Fitting a Helical Minibinder to a Bacterial SHSP Domain

A protein surface built from beta strands poses a mixed chemical problem. Nonpolar side chains, charged groups and exposed backbone lie close together, and a partner that displaces water from them must offer suitable contacts in return. The target here is a bacterial SHSP domain-containing protein, and its partner is a helical minibinder of 73 residues.

Target sequence: MSQANIKIHPLPSGSSEPIKKEVGQLSLDIYQTDKEIVILAPIAGVGKDNINIAITDEVLVIKGTRPLKEQIPEDCYYTKECFWGDFSRSIVLPEEADTQNASASFENNVLEIKIPKKEIERTKIIKIKA

Starting binder sequence: GLRSLSRAAQIAFMYEQLELLERAMEEGGSEYFTEAEYAVPKRLRRQVENVDDNDDDEKMKQLVNFMAIYFGV

Structure prediction before any mutation:
Amino acid sequence: MSQANIKIHPLPSGSSEPIKKEVGQLSLDIYQTDKEIVILAPIAGVGKDNINIAITDEVLVIKGTRPLKEQIPEDCYYTKECFWGDFSRSIVLPEEADTQNASASFENNVLEIKIPKKEIERTKIIKIKA
Amino acid sequence: GLRSLSRAAQIAFMYEQLELLERAMEEGGSEYFTEAEYAVPKRLRRQVENVDDNDDDEKMKQLVNFMAIYFGV
């Protein structure tokens, strides 16, 4: 059974260099409005079924795979600057994020995650004196 | 998978993976990780410690699902 995870490669003990898989860093913008936190991530060459998003009370992770359909030998490239393969980005969410009500959409190869802000109820305490 | 393990095994797995990641971050430095990414393991460790100390099944499920995606298991 193959294992698809973020691998932390130990240094080889007195051995040749292993071939490593690297996880690309997904670029994104994060901004806020009065009512929500918004994350925008342009993700070219990836279908929405290849994008996985997970969220807790405090953190969010976006992971996916940008496939290169052909294996191309390194000496065949004139230029190789794009990232192909697995990519990831994780972030710490601000405390006001209402993560239970987060939503996501993927249109025109832009991932949009909207996280409502928690409402702050202002309660006046009216003391009754004896 | 991670979801089929006992609660104790899930907690042990999460601590082990966090330790491995934190060690890699110390060795890799800023070339491989942004400042924001360095904060994530600290928050996850706090969350693991919280579910380890409490009996909150919903938070445990949420954390297990997150970890499965985050570590790719």

All structures and all effects of mutations described here are computed rather than measured. In the starting model, binder helices 2 and 3 lie against the target's strands and a loop that includes T56, D57 and E58. Each candidate is made by mutating the best binder so far, the incumbent, and is compared with it.

The first candidate changes R to W at position 43, in helix 2, where arginine forms a salt bridge with target E58 and rests on V59 and V92. The mutation leaves a much weaker predicted binder. No reliable bound arrangement emerges. Tryptophan offers nonpolar surface but no charge to pair with glutamate, and its rigid ring may fit poorly in the space of a flexible chain. The starting design remains the incumbent.

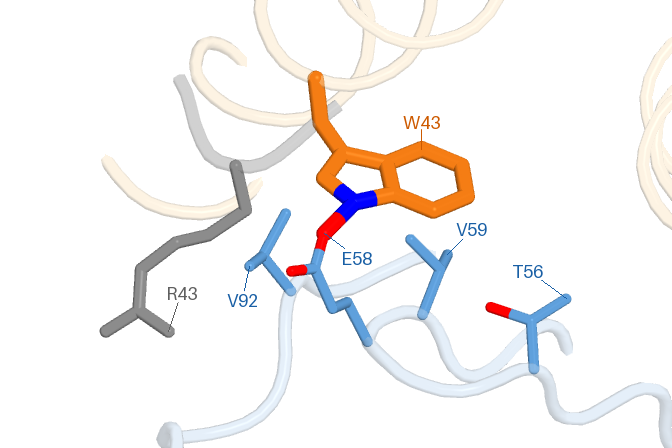
R to W at position 43, with the old side chain gray, the new one orange, and target T56, E58, V59 and V92 blue. Each close-up shows one of several predicted models, with close polar atoms joined by dashes; the description keeps to bonds found in a majority of the models.

The next candidate combines L to V at position 20 with F to M at position 66. Binder L20, in helix 1, has no persistent target contact, while F66, in helix 3, covers target A54, I55, T56, V59, L60 and V61. The predicted outcome is a loss of binding, and the pair is dropped. The binder's placement becomes uncertain. Methionine probably covers this broad patch less well than a flat ring, although the two mutations are not separated.

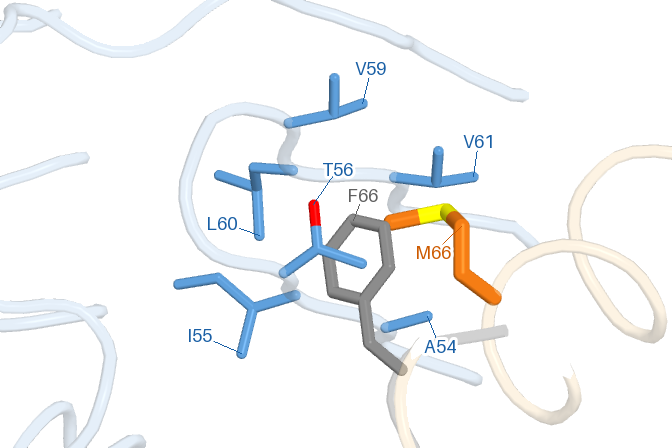
F to M at position 66, beside target A54, I55, T56, V59, L60 and V61.

Changing K to Y at position 59 replaces a helix 3 lysine that pairs with target D57. The likely effect is that binding gets weaker, so lysine stays. The model cannot place this variant with confidence, but a neutral tyrosine would leave the acidic loop without one of its positive partners.

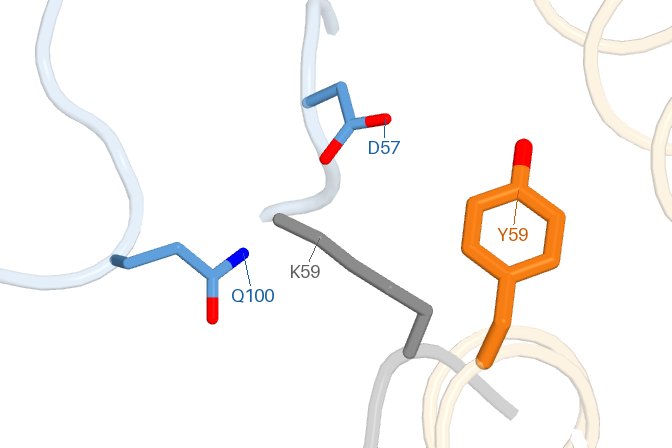
K to Y at position 59, near target D57 and Q100.

Farther along helix 3 comes I to V at position 69. The isoleucine lies against target A54 and K63 and has a backbone hydrogen bond to K63. For this mutation, predicted binding is higher. Valine keeps those contacts and adds target V61 as the binder shifts. Being one carbon smaller, it may let the helix settle more snugly on the strands. This candidate becomes the incumbent.

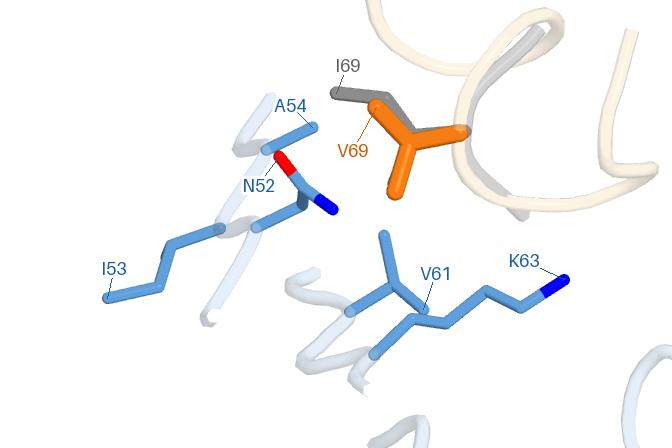
I to V at position 69, with target N52, A54, V61 and K63.

Two helix 3 rings change together in F to V at position 66 and Y to V at position 70. Binder F66 spans the patch around target A54 and V59, and Y70 touches target V61 and S90. The mutations leave a far weaker binder in the prediction, with no dependable docking geometry. Short, branched valines probably cannot cover the same surface, and they are also mediocre helix formers. Both rings are retained.

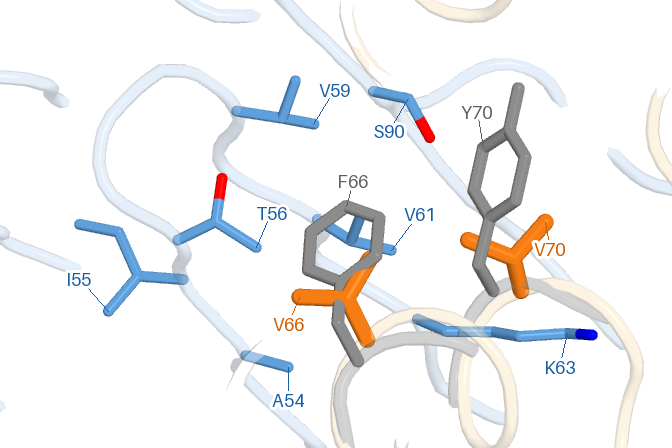
F to V at position 66 and Y to V at position 70, with target A54, V59, V61, K63 and S90.

In helix 2, V to T at position 40 alters a residue nestled against target V59, S90 and I91. The computed outcome is a large loss of binding, and valine stays. No clear complex is obtained. Threonine has nearly the same shape but swaps a methyl group for a hydroxyl, which suggests that burying a polar group here is costly.

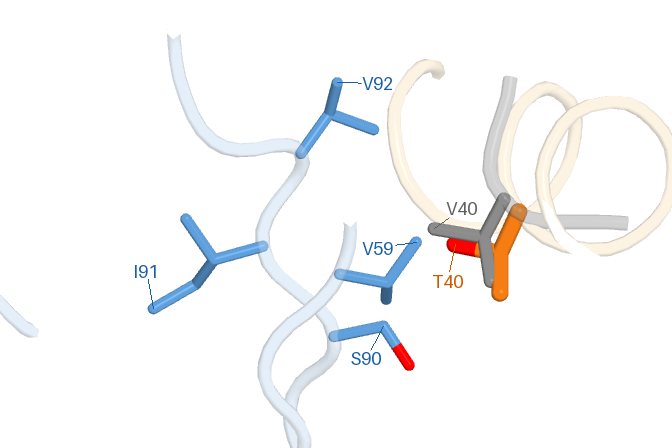
V to T at position 40, among target V59, S90, I91 and V92.

Another candidate pairs Q to S at position 17 with F to I at position 71. Binder Q17, in helix 1, makes no lasting target contact, and F71, in helix 3, only grazes target N5, I8 and K63. The likely effect is that binding gets much weaker, and neither mutation is kept. The bound position is unresolved, and such sparse original contacts do not explain the loss.

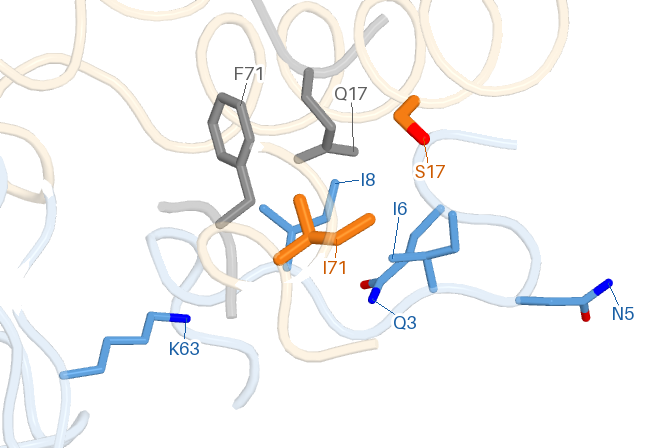
F to I at position 71 and Q to S at position 17, with target N5, I6, I8 and K63.

The mutation V to F at position 40 again replaces the valine that meets target V59, S90 and I91. For this change, modelled binding is lower, and the incumbent stands. There is no trustworthy structure to inspect, but the ring may be too bulky. The loss is smaller than with threonine, so the site may tolerate extra size better than polarity.

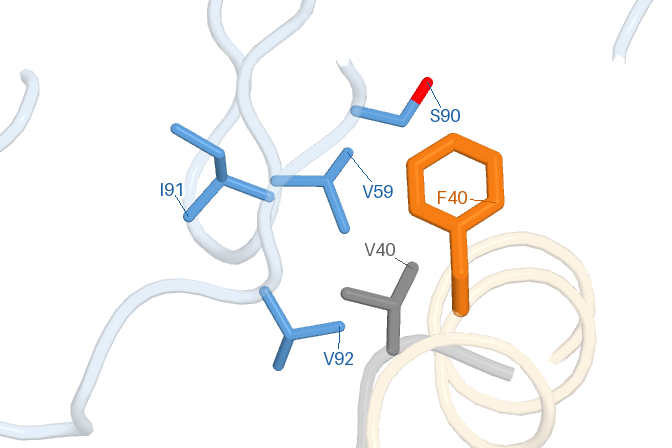
V to F at position 40, among target V59, S90, I91 and V92.

Next, L to M at position 20 accompanies Q to Y at position 62. Binder L20 has no regular target partner, whereas Q62, in helix 3, touches target T56 and hydrogen bonds to the backbone of D57. The pair leaves a much weaker predicted binder and is discarded. No convincing placement is found. Tyrosine may crowd the loop or miss the hydrogen bond, though methionine could share the blame.

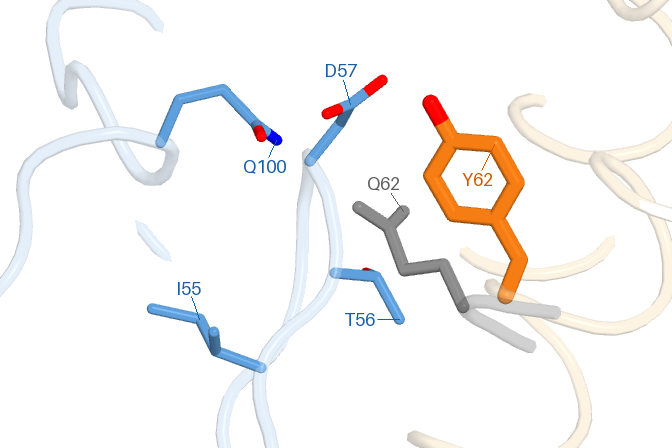
Q to Y at position 62, overlaid on the incumbent's pose beside target I55, T56, D57 and Q100.

The following candidate carries R to K at position 46 and Y to N at position 70. Binder R46, in helix 2, pairs with target E58, and Y70 lies on target V61 and S90. The predicted outcome is a large loss of binding, so the incumbent holds. The new contacts cannot be assigned. Lysine preserves the charge, which makes the missing ring the more plausible cause.

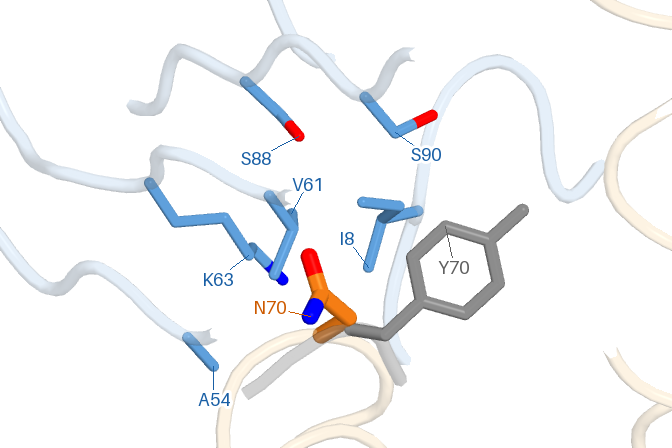
Y to N at position 70, overlaid on the incumbent's pose with target A54, V61, K63 and S90.

Made alone, Y to S at position 70 removes that same ring from target V61 and S90. The likely effect is that binding gets much weaker, and tyrosine stays. The binder again lacks a well-defined position. Valine, asparagine and serine here all accompany large losses, and this single mutation suggests that tyrosine's reach and ring surface matter, since a hydroxyl on a short side chain is no substitute.

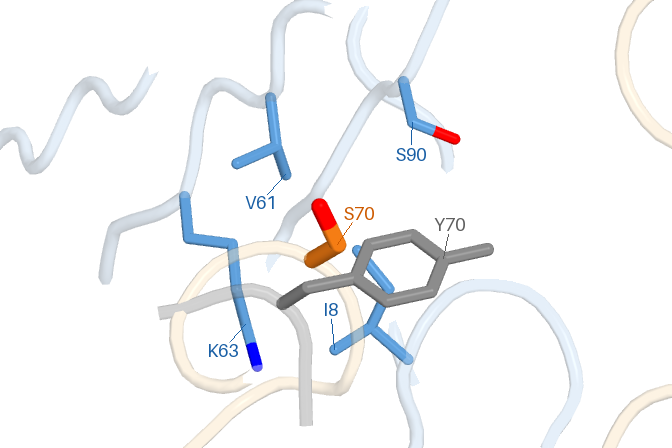
Y to S at position 70, overlaid on the incumbent's pose with target I8, V61, K63 and S90.

The mutations Y to L at position 32, in a loop, and A to D at position 36, in helix 2, replace residues with no consistent target contact. For this pair, predicted binding is higher. The binder shifts, and its D36 lies against target I91 and V92 and hydrogen bonds to the V92 backbone. Binder L32 finds no steady partner, and V69 loses its packing against target K63. The aspartate's contacts may explain the gain, but its contribution is not isolated. Both mutations enter the incumbent.

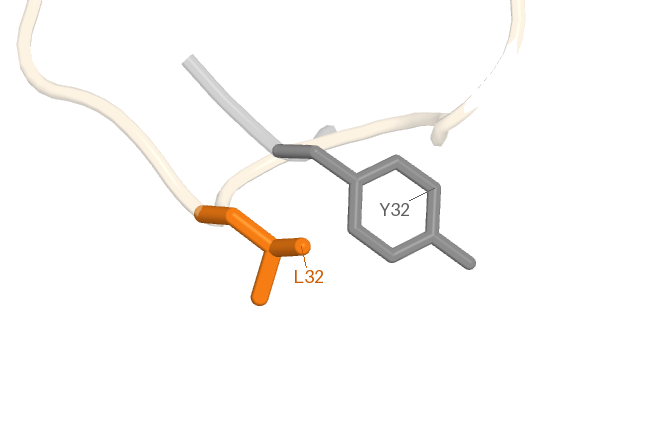
Y to L at position 32, with no target residue near enough to draw.

Another candidate joins L to E at position 20 with G to D at position 72. Binder L20 still has no stable target contact, and G72, in the terminal loop, just brushes target K63. The mutations leave a stronger predicted binder, and both are carried forward. Binder D72 forms a salt bridge with target K63, while E20 gains no partner. The charge pair is a plausible contributor, though an indirect effect of the glutamate is also possible.

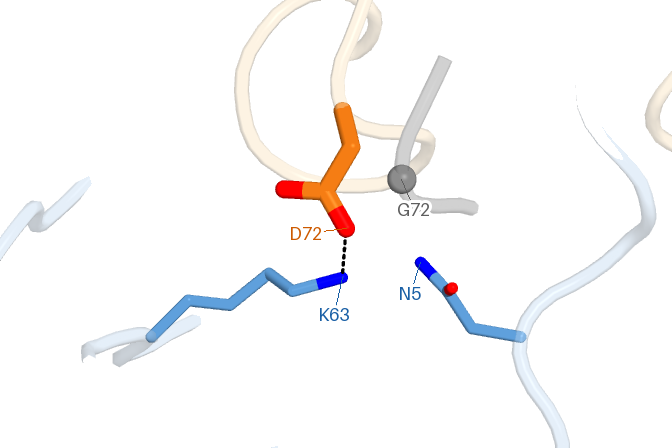
G to D at position 72, near target N5 and K63.

Two loop residues change in F to V at position 33 and D to Q at position 72. The phenylalanine touches target I6, and the aspartate pairs with target K63. The computed outcome is no real change in binding, so the incumbent is kept. In a shifted arrangement, binder V33 has no lasting contact, while Q72 rests against target K63. The salt bridge therefore appears dispensable, at least in this combination, which cautions against crediting it with the previous gain.

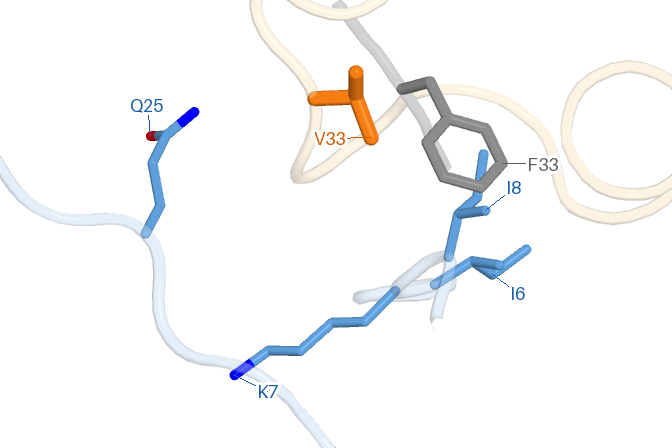
F to V at position 33, with target I6, K7, I8 and Q25.

The mutation K to A at position 59 shortens the side chain that pairs with target D57. The likely effect is that binding gets much weaker, and lysine is retained. Alanine makes no steady contact. Binder L32 and E37 pick up target H9 and S90, respectively, but V40 loses target S90 and I91, and R43 loses target V59. Together with the tyrosine result, this suggests that the charge pair helps position the wider interface.

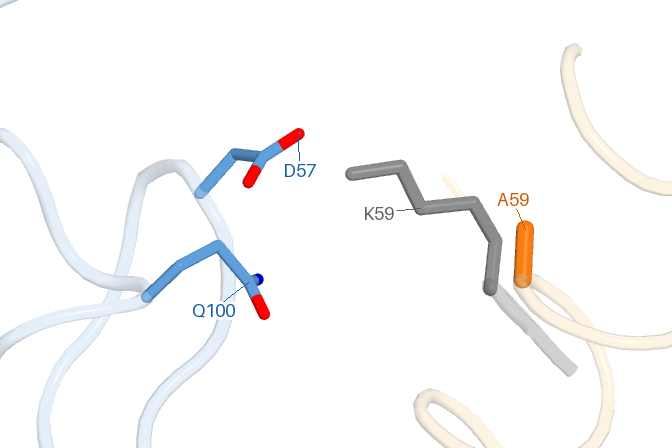
K to A at position 59, near target D57 and Q100.

Within helix 2, P to Q at position 41 replaces a residue with no persistent target contact. For this mutation, predicted binding is higher, and the candidate becomes the incumbent. Glutamine also lacks a partner, but the binder repositions. Its E27 and L32 reach target I19, and L32 gains a backbone hydrogen bond to target K20. Binder D36 gives up target I91 and the hydrogen bond to V92, and binder L44 leaves target V59. Proline lacks the amide hydrogen used in helical hydrogen bonds, so replacing it may reshape the helix and help indirectly.

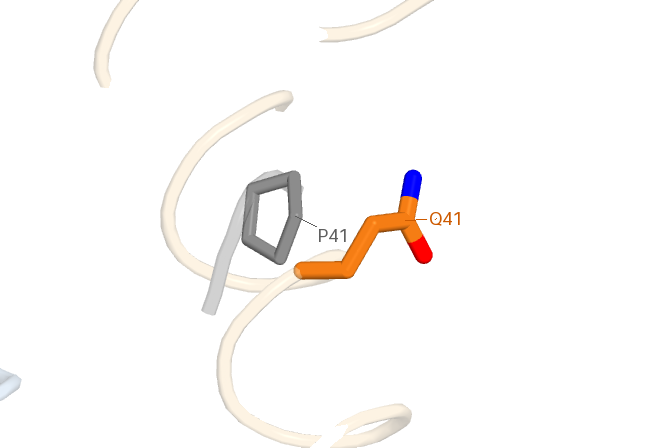
P to Q at position 41, with no target residue near enough to draw.

Also in helix 2, D to L at position 36 is combined with Q to A at position 47. In the incumbent, D36 now forms a salt bridge with target R89, while Q47 hydrogen bonds to target T56 and touches E58. The pair leaves a far weaker predicted binder and is rejected. Leucine only skims target S90 and V92, and alanine has no steady contact. Binder R43 and Q62 gain packing against target E58 and T56, respectively, but V40 loses target S90 and I91, and Y70 loses S90. One or both polar contacts probably help hold the helices in register.

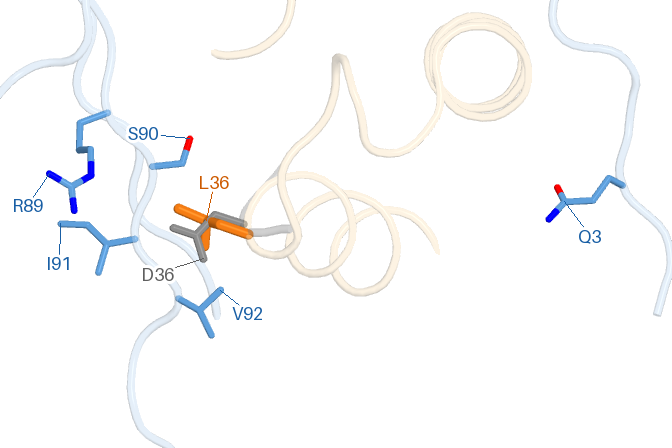
D to L at position 36, with target R89, S90, I91 and V92.

A further candidate has E to K at position 27 and V to K at position 40. Binder E27, in helix 1, lies against target I19, and V40 against target V59, S90 and I91. The predicted outcome is a large loss of binding, and neither mutation is adopted. No reliable complex results. Burying a charge at position 40 is probably costly, consistent with the threonine result, although the charge reversal at position 27 may contribute.

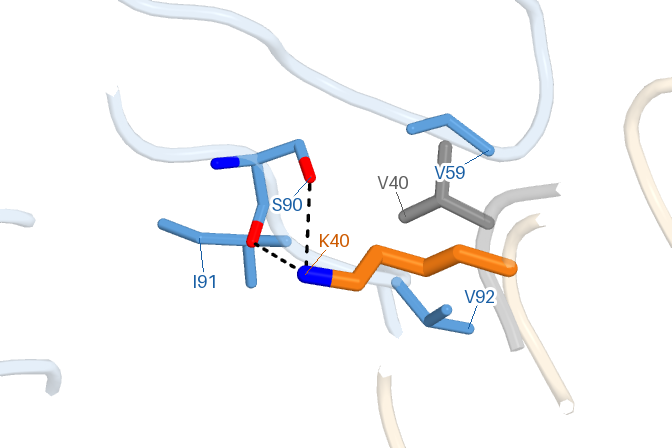
V to K at position 40, among target V59, S90, I91 and V92.

The best design overall carries E20, L32, D36, Q41, V69 and D72. It is predicted to bind far better than the start, and its interface is modelled with confidence.

Final binder sequence: GLRSLSRAAQIAFMYEQLEELERAMEEGGSELFTEDEYAVQKRLRRQVENVDDNDDDEKMKQLVNFMAVYFDV

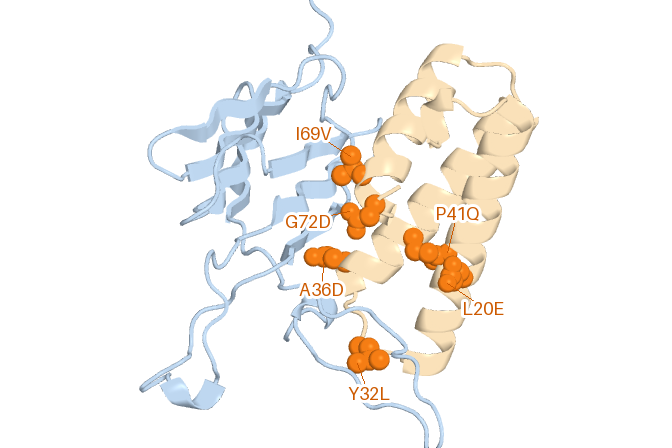
The final complex, with the target pale blue, the binder pale orange, and side chains that differ from the start as orange spheres.

The predictions favor a closely fitted nonpolar center on the target's strands. Aromatic rings at binder positions 66 and 70 cover the surface around target A54, V59, V61 and S90, with valine preferred to isoleucine at position 69. Position 40 is best served by a small nonpolar residue, valine, against target V59, S90 and I91.

Around that center, the predictions favor complementary polar groups: binder K59 for target D57, R43 and R46 for target E58, Q47 for target T56, and D36 for target R89. Position 72 appears to accept either aspartate or glutamine beside target K63, and position 41 does better with glutamine than proline. The changes to avoid are shrinking the central rings, putting polarity, charge or bulk at position 40, and removing the positive partners of the target's acidic loop.